The binder covered a surface made of a loop rich in basic and aromatic residues, an adjoining helical patch that is largely hydrophobic, and a few charged side chains around that patch. This surface belongs to the menaquinone-dependent protoporphyrinogen IX dehydrogenase of Lampropedia aestuarii, and the binder was a nanobody.

Target sequence: MCTPSPPDATQALTQPPVLLVYASHFGQAKQITLAIAEQLRQQGIAAHCMALPSGQAVQAIAGHWRAVLWIASVRYGRFAKSLAPFIHAQQAAAAQTPWGFASVSLTARKPEKRSPEAHRNTQQFLARLQQQGLQPQWAAVFPGALRYPRYGWLDKHMIGLIMRITGGVTDTRLEVEYTDWDAVRAWASQIAATLQAD

Starting nanobody: EVQLVESGGGVVQPGGSLRLSCAASGSIDYIILMAWYRQAPGKQRELVALIALEDLIDSADSVKGRFTISRVNAKDTVYLQMNSLRPEDTALYYCYMFEEKDDRFGRYWGQGTLVTVSS

Co-folded model of the target and the binder:
Amino acid sequence: MCTPSPPDATQALTQPPVLLVYASHFGQAKQITLAIAEQLRQQGIAAHCMALPSGQAVQAIAGHWRAVLWIASVRYGRFAKSLAPFIHAQQAAAAQTPWGFASVSLTARKPEKRSPEAHRNTQQFLARLQQQGLQPQWAAVFPGALRYPRYGWLDKHMIGLIMRITGGVTDTRLEVEYTDWDAVRAWASQIAATLQAD
Amino acid sequence: EVQLVESGGGVVQPGGSLRLSCAASGSIDYIILMAWYRQAPGKQRELVALIALEDLIDSADSVKGRFTISRVNAKDTVYLQMNSLRPEDTALYYCYMFEEKDDRFGRYWGQGTLVTVSS
């Protein structure tokens, strides 16, 4: 019938969750997002995961969020078209809320490409957001996975061509996971430590 | 409707140079790959050079060191700089573009521009 008469002591100590929004083409960015959320929860931080909305008007995701993390895969050198608009909308609605960005790509299978400064697509994306007044507090680049048997014919052919040019695996019967899960968990732990120091 | 328009073909002496260009017109979202193919009389069409994304280049062994493919960022235009031309380079040269739009693909061919290398 009524809300608690006094605040529940547990409810009064509960912080708002971290919102995690993923944009995934073949599933690896979603799995990375789930691993980040699990790590945050293990360190006492509530986490809510969702897919980047599609087929809807761009608007802020309603709720009170302790931080917002965006995890997005790169496909053919770019992120989902609605990603930047959603980041803009979210930060316009809550400018003081810290936010982070992680990209997931096959290019990052090469260790020298695993930073926002070294990963061209991530660097360009973040630089454009910075020119528009948006800079994340946390940024990372994670290698994804090669999943040839799960691709449609044209994706298989084009990804195979790109891998041949860049010296990667071209046997289209194979799956290879490049994701460094320890690095994923470490990034989440860094974020948790920052939020708890506040 | 997307159309590709090639230009820059012509007649040149052996050892000469030509620059081909190709521009896309119409409603284009994002071109993943641009390429040049050629077809000589009595032969099958063959890949000459391609550029994927912004800078991933591959080319046929027969033209390496002589032909250079390039694209202009933020334009749907591809170039083929052809140097040290030989009579065996005589062919109809076709522009090809591969587009990704909302997880669908478009594939476009030009009508071709003729290159003739003869003395």

Residues are numbered sequentially along each chain, not by an antibody scheme. On the target, the loop included Arg75, Tyr76, Arg78 and Lys81, while helices supplied Arg120 and the residues from Leu154 to Thr166. All structures were computed, and the effect of each substitution was inferred from the predicted interface, not measured. Each mutant was built on and compared with the reference, the best design up to that point, initially the starting nanobody.

## Mutant 1

Changing isoleucine 57 to leucine and aspartate 58 to asparagine in CDR2, with phenylalanine 98 to tyrosine in CDR3, gave a far poorer predicted binder. No reliable binding mode emerged. In the reference, Ile57 grazed target Ile165, Asp58 formed a salt bridge with target Arg164, and Phe98 rested against target Met158. Losing the charge or bringing a hydroxyl to a nonpolar patch could each have been costly.

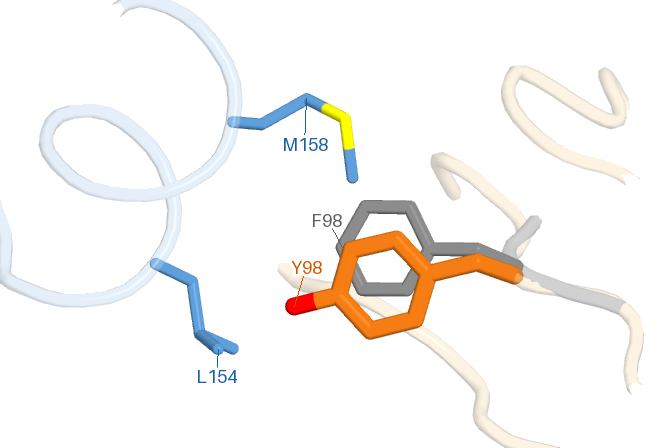
Phenylalanine 98 to tyrosine, overlaid on the reference pose near target Leu154 and Met158, with the old side chain gray, the new one orange and target residues blue. Only one of the repeated predictions is pictured each time, with dashes for its possible hydrogen bonds; a bond that most other predictions lack is treated as absent in the text.

## Mutant 2

Aspartate 102 to tyrosine, in CDR3, was neither favored nor disfavored by the calculation. The aspartate had paired with target Lys81. Tyrosine instead lay against target Arg78 and Lys81 and hydrogen-bonded to Arg78 and the Arg75 backbone, while binder Asp29 lost its own bridge to Lys81. Gains and losses apparently balanced, and the reference was retained.

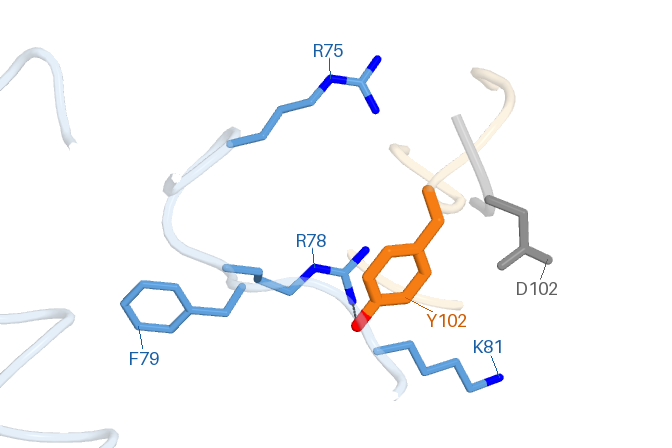
Aspartate 102 to tyrosine beside target Arg75, Arg78, Phe79 and Lys81.

## Mutant 3

Leucine 56 to glutamate and isoleucine 57 to phenylalanine in CDR2, with aspartate 103 to phenylalanine in CDR3, were strongly disfavored. The nanobody could not be placed with confidence. Leu56 had covered target Ile165 and Thr166, an unpromising site for a carboxylate, and Ile57 had only brushed Ile165. Phenylalanine also could not replace the salt bridge from Asp103 to target Arg75.

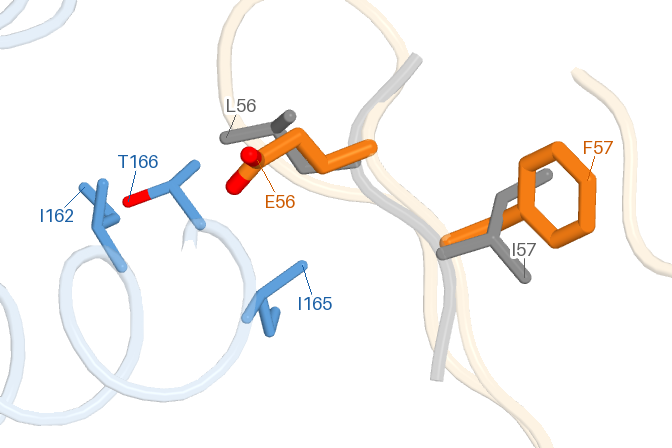
Leucine 56 to glutamate and isoleucine 57 to phenylalanine, overlaid on the reference pose near target Ile162, Ile165 and Thr166.

## Mutant 4

Tyrosine 30 to phenylalanine (CDR1), leucine 53 to phenylalanine (CDR2) and phenylalanine 105 to tryptophan (CDR3) produced a much poorer predicted binder. Its position on the target was uncertain. All three original side chains had touched target Tyr76, and Tyr30 had also hydrogen-bonded to its backbone. Removing that hydroxyl while enlarging the other two residues may have spoiled the fit around Tyr76.

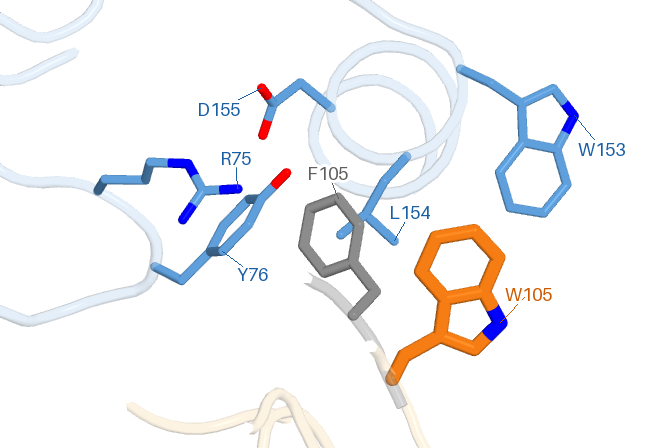
Phenylalanine 105 to tryptophan among target Arg75, Tyr76, Trp153, Leu154 and Asp155.

## Mutant 5

Phenylalanine 105 to tyrosine, in CDR3, gave a better predicted binder, which became the reference. The ring kept its contacts with target Tyr76, Leu154 and Asp155, and the added hydroxyl formed a hydrogen bond to Asp155. Tyrosine probably suited this spot because hydrophobic surface meets a carboxylate there.

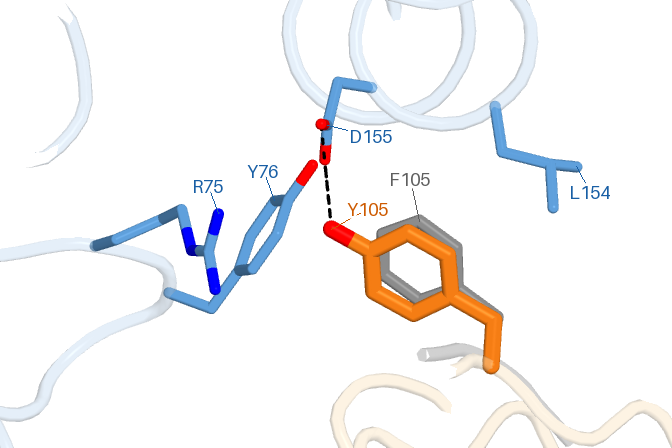
Phenylalanine 105 to tyrosine beside target Arg75, Tyr76, Leu154 and Asp155.

## Mutant 6

The calculation disfavored glutamate 100 to aspartate combined with arginine 107 to histidine, both in CDR3. The shorter acid preserved the salt bridges to target Arg75 and Arg78 and the backbone hydrogen bond to Arg78. Arg107 had leaned on target Leu154, whereas histidine made no persistent contact. That loss may have contributed, but neither substitution was tested alone.

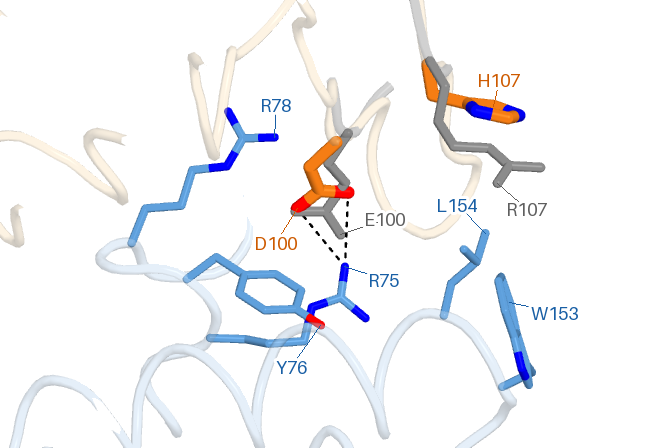
Glutamate 100 to aspartate and arginine 107 to histidine near target Arg75, Tyr76, Arg78, Trp153 and Leu154.

## Mutant 7

Leucine 33 to lysine in CDR1, together with glutamate 100 to aspartate in CDR3, was favored, and both were carried forward. Lys33 kept leucine's contact with target Met158 and also reached Leu161, presumably through its long aliphatic stem. Asp100 still bridged target Arg75 and Arg78, although the backbone hydrogen bond disappeared, as did binder Tyr30's side-chain contact with target Tyr76. Aspartate had now appeared in both a favored and a disfavored pair, so its own effect remained unclear.

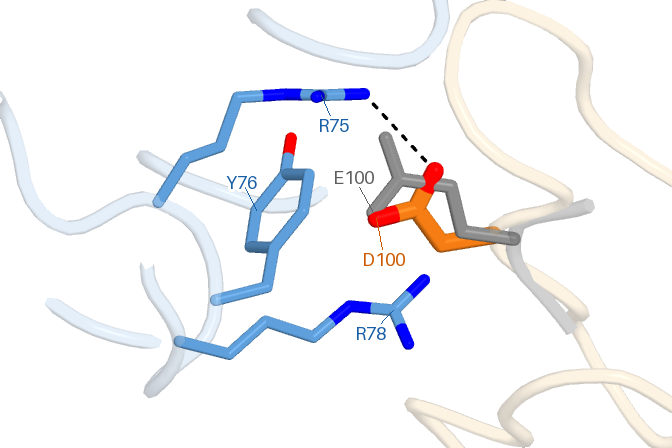
Glutamate 100 to aspartate beside target Arg75, Tyr76 and Arg78.

## Mutant 8

Aspartate 55 to serine and leucine 56 to glutamate in CDR2, plus aspartate 100 to glycine in CDR3, made a far poorer predicted binder. No dependable complex was obtained. Asp55 had been only marginally in contact with target Arg120, but Leu56 had covered target Ile162, Ile165 and Thr166, and Asp100 had paired with target Arg75 and Arg78. As in mutant 3, a charge replaced a hydrophobic contact while an acid facing the basic loop was removed.

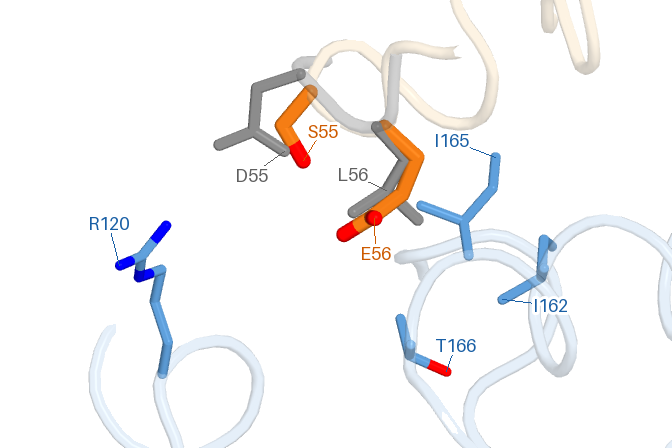
Leucine 56 to glutamate and aspartate 55 to serine, overlaid on the reference pose near target Arg120, Ile162, Ile165 and Thr166.

## Mutant 9

Leucine 50 to phenylalanine (CDR2) with phenylalanine 98 to glutamine (CDR3) was heavily disfavored. The prediction settled on no trustworthy arrangement. Leu50 had met target Leu161, and Phe98 had met target Leu154 and Met158. Extra bulk at the first site, polarity at the second, or both may have upset the fit to the hydrophobic patch.

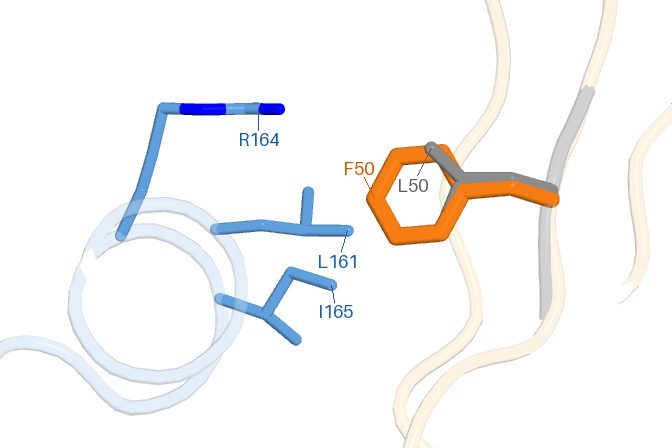
Leucine 50 to phenylalanine, overlaid on the reference pose near target Leu161, Arg164 and Ile165.

## Mutant 10

Isoleucine 32 to lysine, in CDR1, yielded a much poorer predicted binder. This substitution alone left the binding mode unresolved. Ile32 had sat against target Tyr76 and Met158, linking the loop to the helical patch. Although lysine was accommodated at neighboring position 33, this site probably needed a compact, nonpolar side chain.

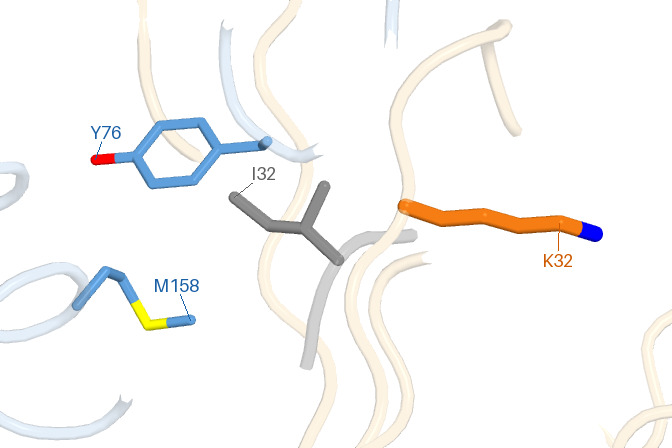
Isoleucine 32 to lysine beside target Tyr76 and Met158.

## Mutant 11

Tyrosine 30 to tryptophan, in CDR1, left predicted binding about the same and was not kept. Like tyrosine, tryptophan lay along target Arg78 and hydrogen-bonded to the Tyr76 backbone, suggesting that either aromatic donor could serve. Elsewhere, binder Asp29 gained contact with target Lys81, and binder Asp100 lost its bridge to Arg78.

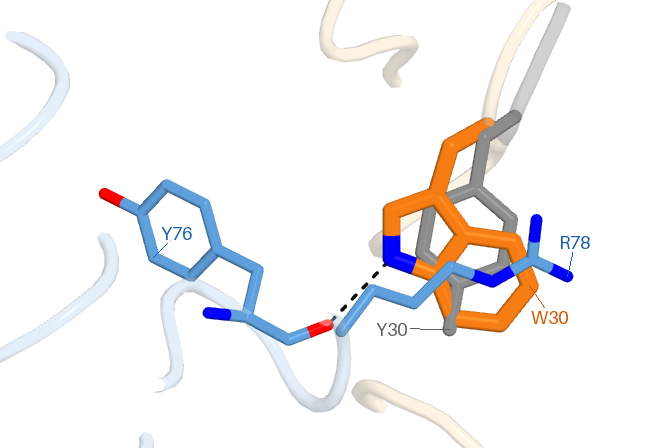
Tyrosine 30 to tryptophan beside target Tyr76 and Arg78.

## Mutant 12

The calculation was indifferent to aspartate 55 to serine in CDR2, and the reference stood. Aspartate had only skimmed target Arg120, and serine made no lasting contact. This peripheral acid therefore seemed dispensable, which pointed to the substitutions at positions 56 and 100 as the likelier liabilities in mutant 8.

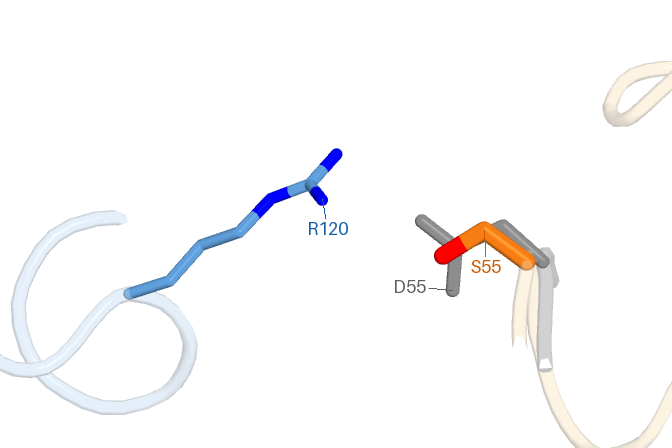
Aspartate 55 to serine near target Arg120.

## Mutant 13

Aspartate 102 to arginine, tyrosine 105 to phenylalanine and arginine 107 to asparagine, all in CDR3, gave a better predicted binder and a new reference. Asp102 had no longer been making a stable contact. Arginine stretched along target Arg78 and Lys81 and hydrogen-bonded to the Phe79 backbone, despite the nearby positive charge of Arg78. Phe105 gave up tyrosine's hydrogen bonds to target Arg75 and Asp155 but regained contact with Tyr76. Asn107 retained only a glancing contact with target Leu154, and binder Asp29 lost its bridge to Lys81.

The new contacts may have outweighed these losses, although no substitution could be credited individually. Neither the hydroxyl at 105 nor close contact from 107 appeared essential in this setting.

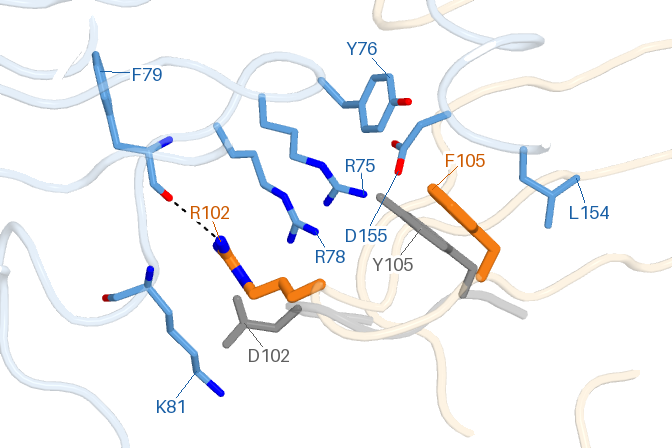
Tyrosine 105 to phenylalanine and aspartate 102 to arginine among target Arg75, Tyr76, Arg78, Phe79, Lys81, Leu154 and Asp155.

## Mutant 14

Isoleucine 32 to proline in CDR1, with isoleucine 57 to histidine and aspartate 58 to glycine in CDR2, was sharply disfavored. No convincing placement was found. Ile32 had contacted target Tyr76 and Met158, Asp58 had bridged target Arg164 and touched Ile165, and Ile57 had been marginal. Beyond removing those side chains, proline and glycine may have altered the shapes of the loops.

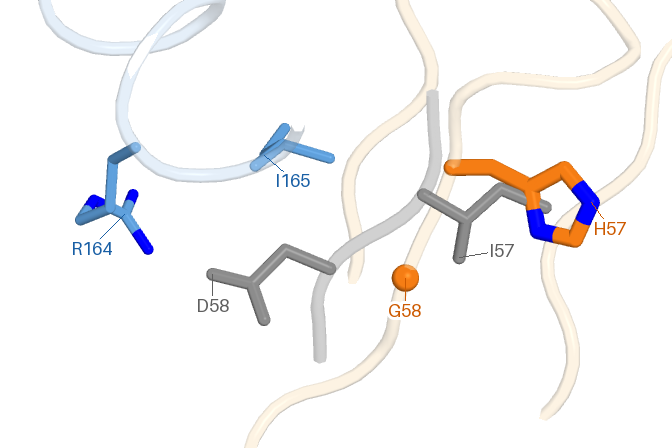
Aspartate 58 to glycine and isoleucine 57 to histidine, overlaid on the reference pose near target Arg164 and Ile165.

## Mutant 15

A far poorer predicted binder resulted from leucine 53 to tyrosine in CDR2. Tyrosine kept leucine's contacts with target Tyr76 and Ile162 and added Gly77, so the contacts did not explain the decline. The site may be too confined for an aromatic ring, which would also fit mutant 4, where it held phenylalanine.

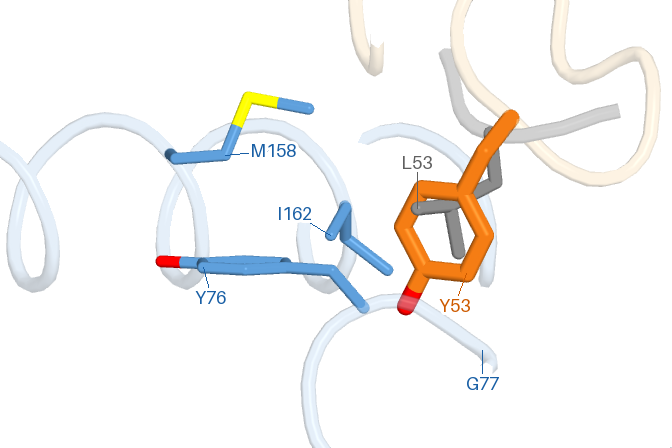
Leucine 53 to tyrosine among target Tyr76, Gly77, Met158 and Ile162.

## Mutant 16

Phenylalanine 105 to leucine, in CDR3, was disfavored. Leucine still touched target Leu154 and Asp155 but no longer reached Tyr76, while binder Lys33 picked up contact with target Leu161. A six-membered ring probably filled the space between loop and helix better than the smaller side chain.

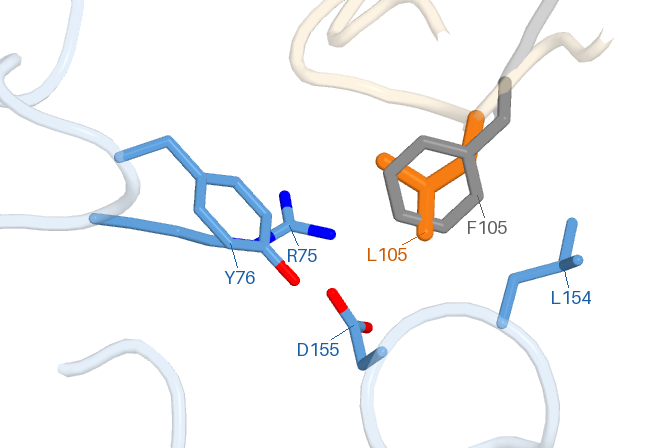
Phenylalanine 105 to leucine beside target Arg75, Tyr76, Leu154 and Asp155.

## Final design and target preferences

Mutant 13 was the best design overall, a far better predicted binder than the starting nanobody, with a confidently modelled interface. It differed from the start in carrying Lys33, Asp100, Arg102 and Asn107.

Final sequence: EVQLVESGGGVVQPGGSLRLSCAASGSIDYIIKMAWYRQAPGKQRELVALIALEDLIDSADSVKGRFTISRVNAKDTVYLQMNSLRPEDTALYYCYMFEDKRDRFGNYWGQGTLVTVSS

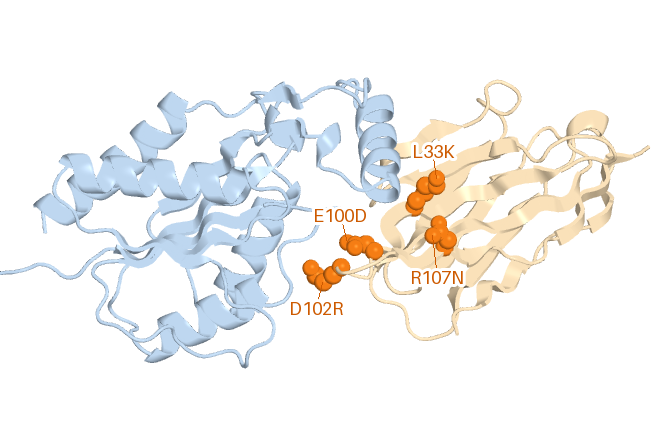
The final complex, with the target pale blue, the binder pale orange and side chains differing from the start shown as orange spheres.

The predictions favored closely fitted, mostly nonpolar side chains over target Tyr76 and the helical patch. The clearest preferences on the binder were isoleucine at 32, leucine at 53, and phenylalanine or tyrosine at 105. Leu50, Leu56 and Phe98 completed the cover, with the stem of Lys33 beside target Met158, although these were changed only in combinations.

Around this core, the favored designs kept acids at binder positions 29, 58 and 100, facing target Arg78, Arg164 and the Arg75–Arg78 pair, respectively. Position 30 accepted tyrosine or tryptophan against Arg78. Positions 55 and 102 were more permissive, and even arginine at 102 could lie along the basic loop.

The calculations argued against lysine at 32, tyrosine at 53 and leucine at 105. Less directly, they discouraged a charge at 56, polar groups at 98, and removal of the acids at 58 and 100.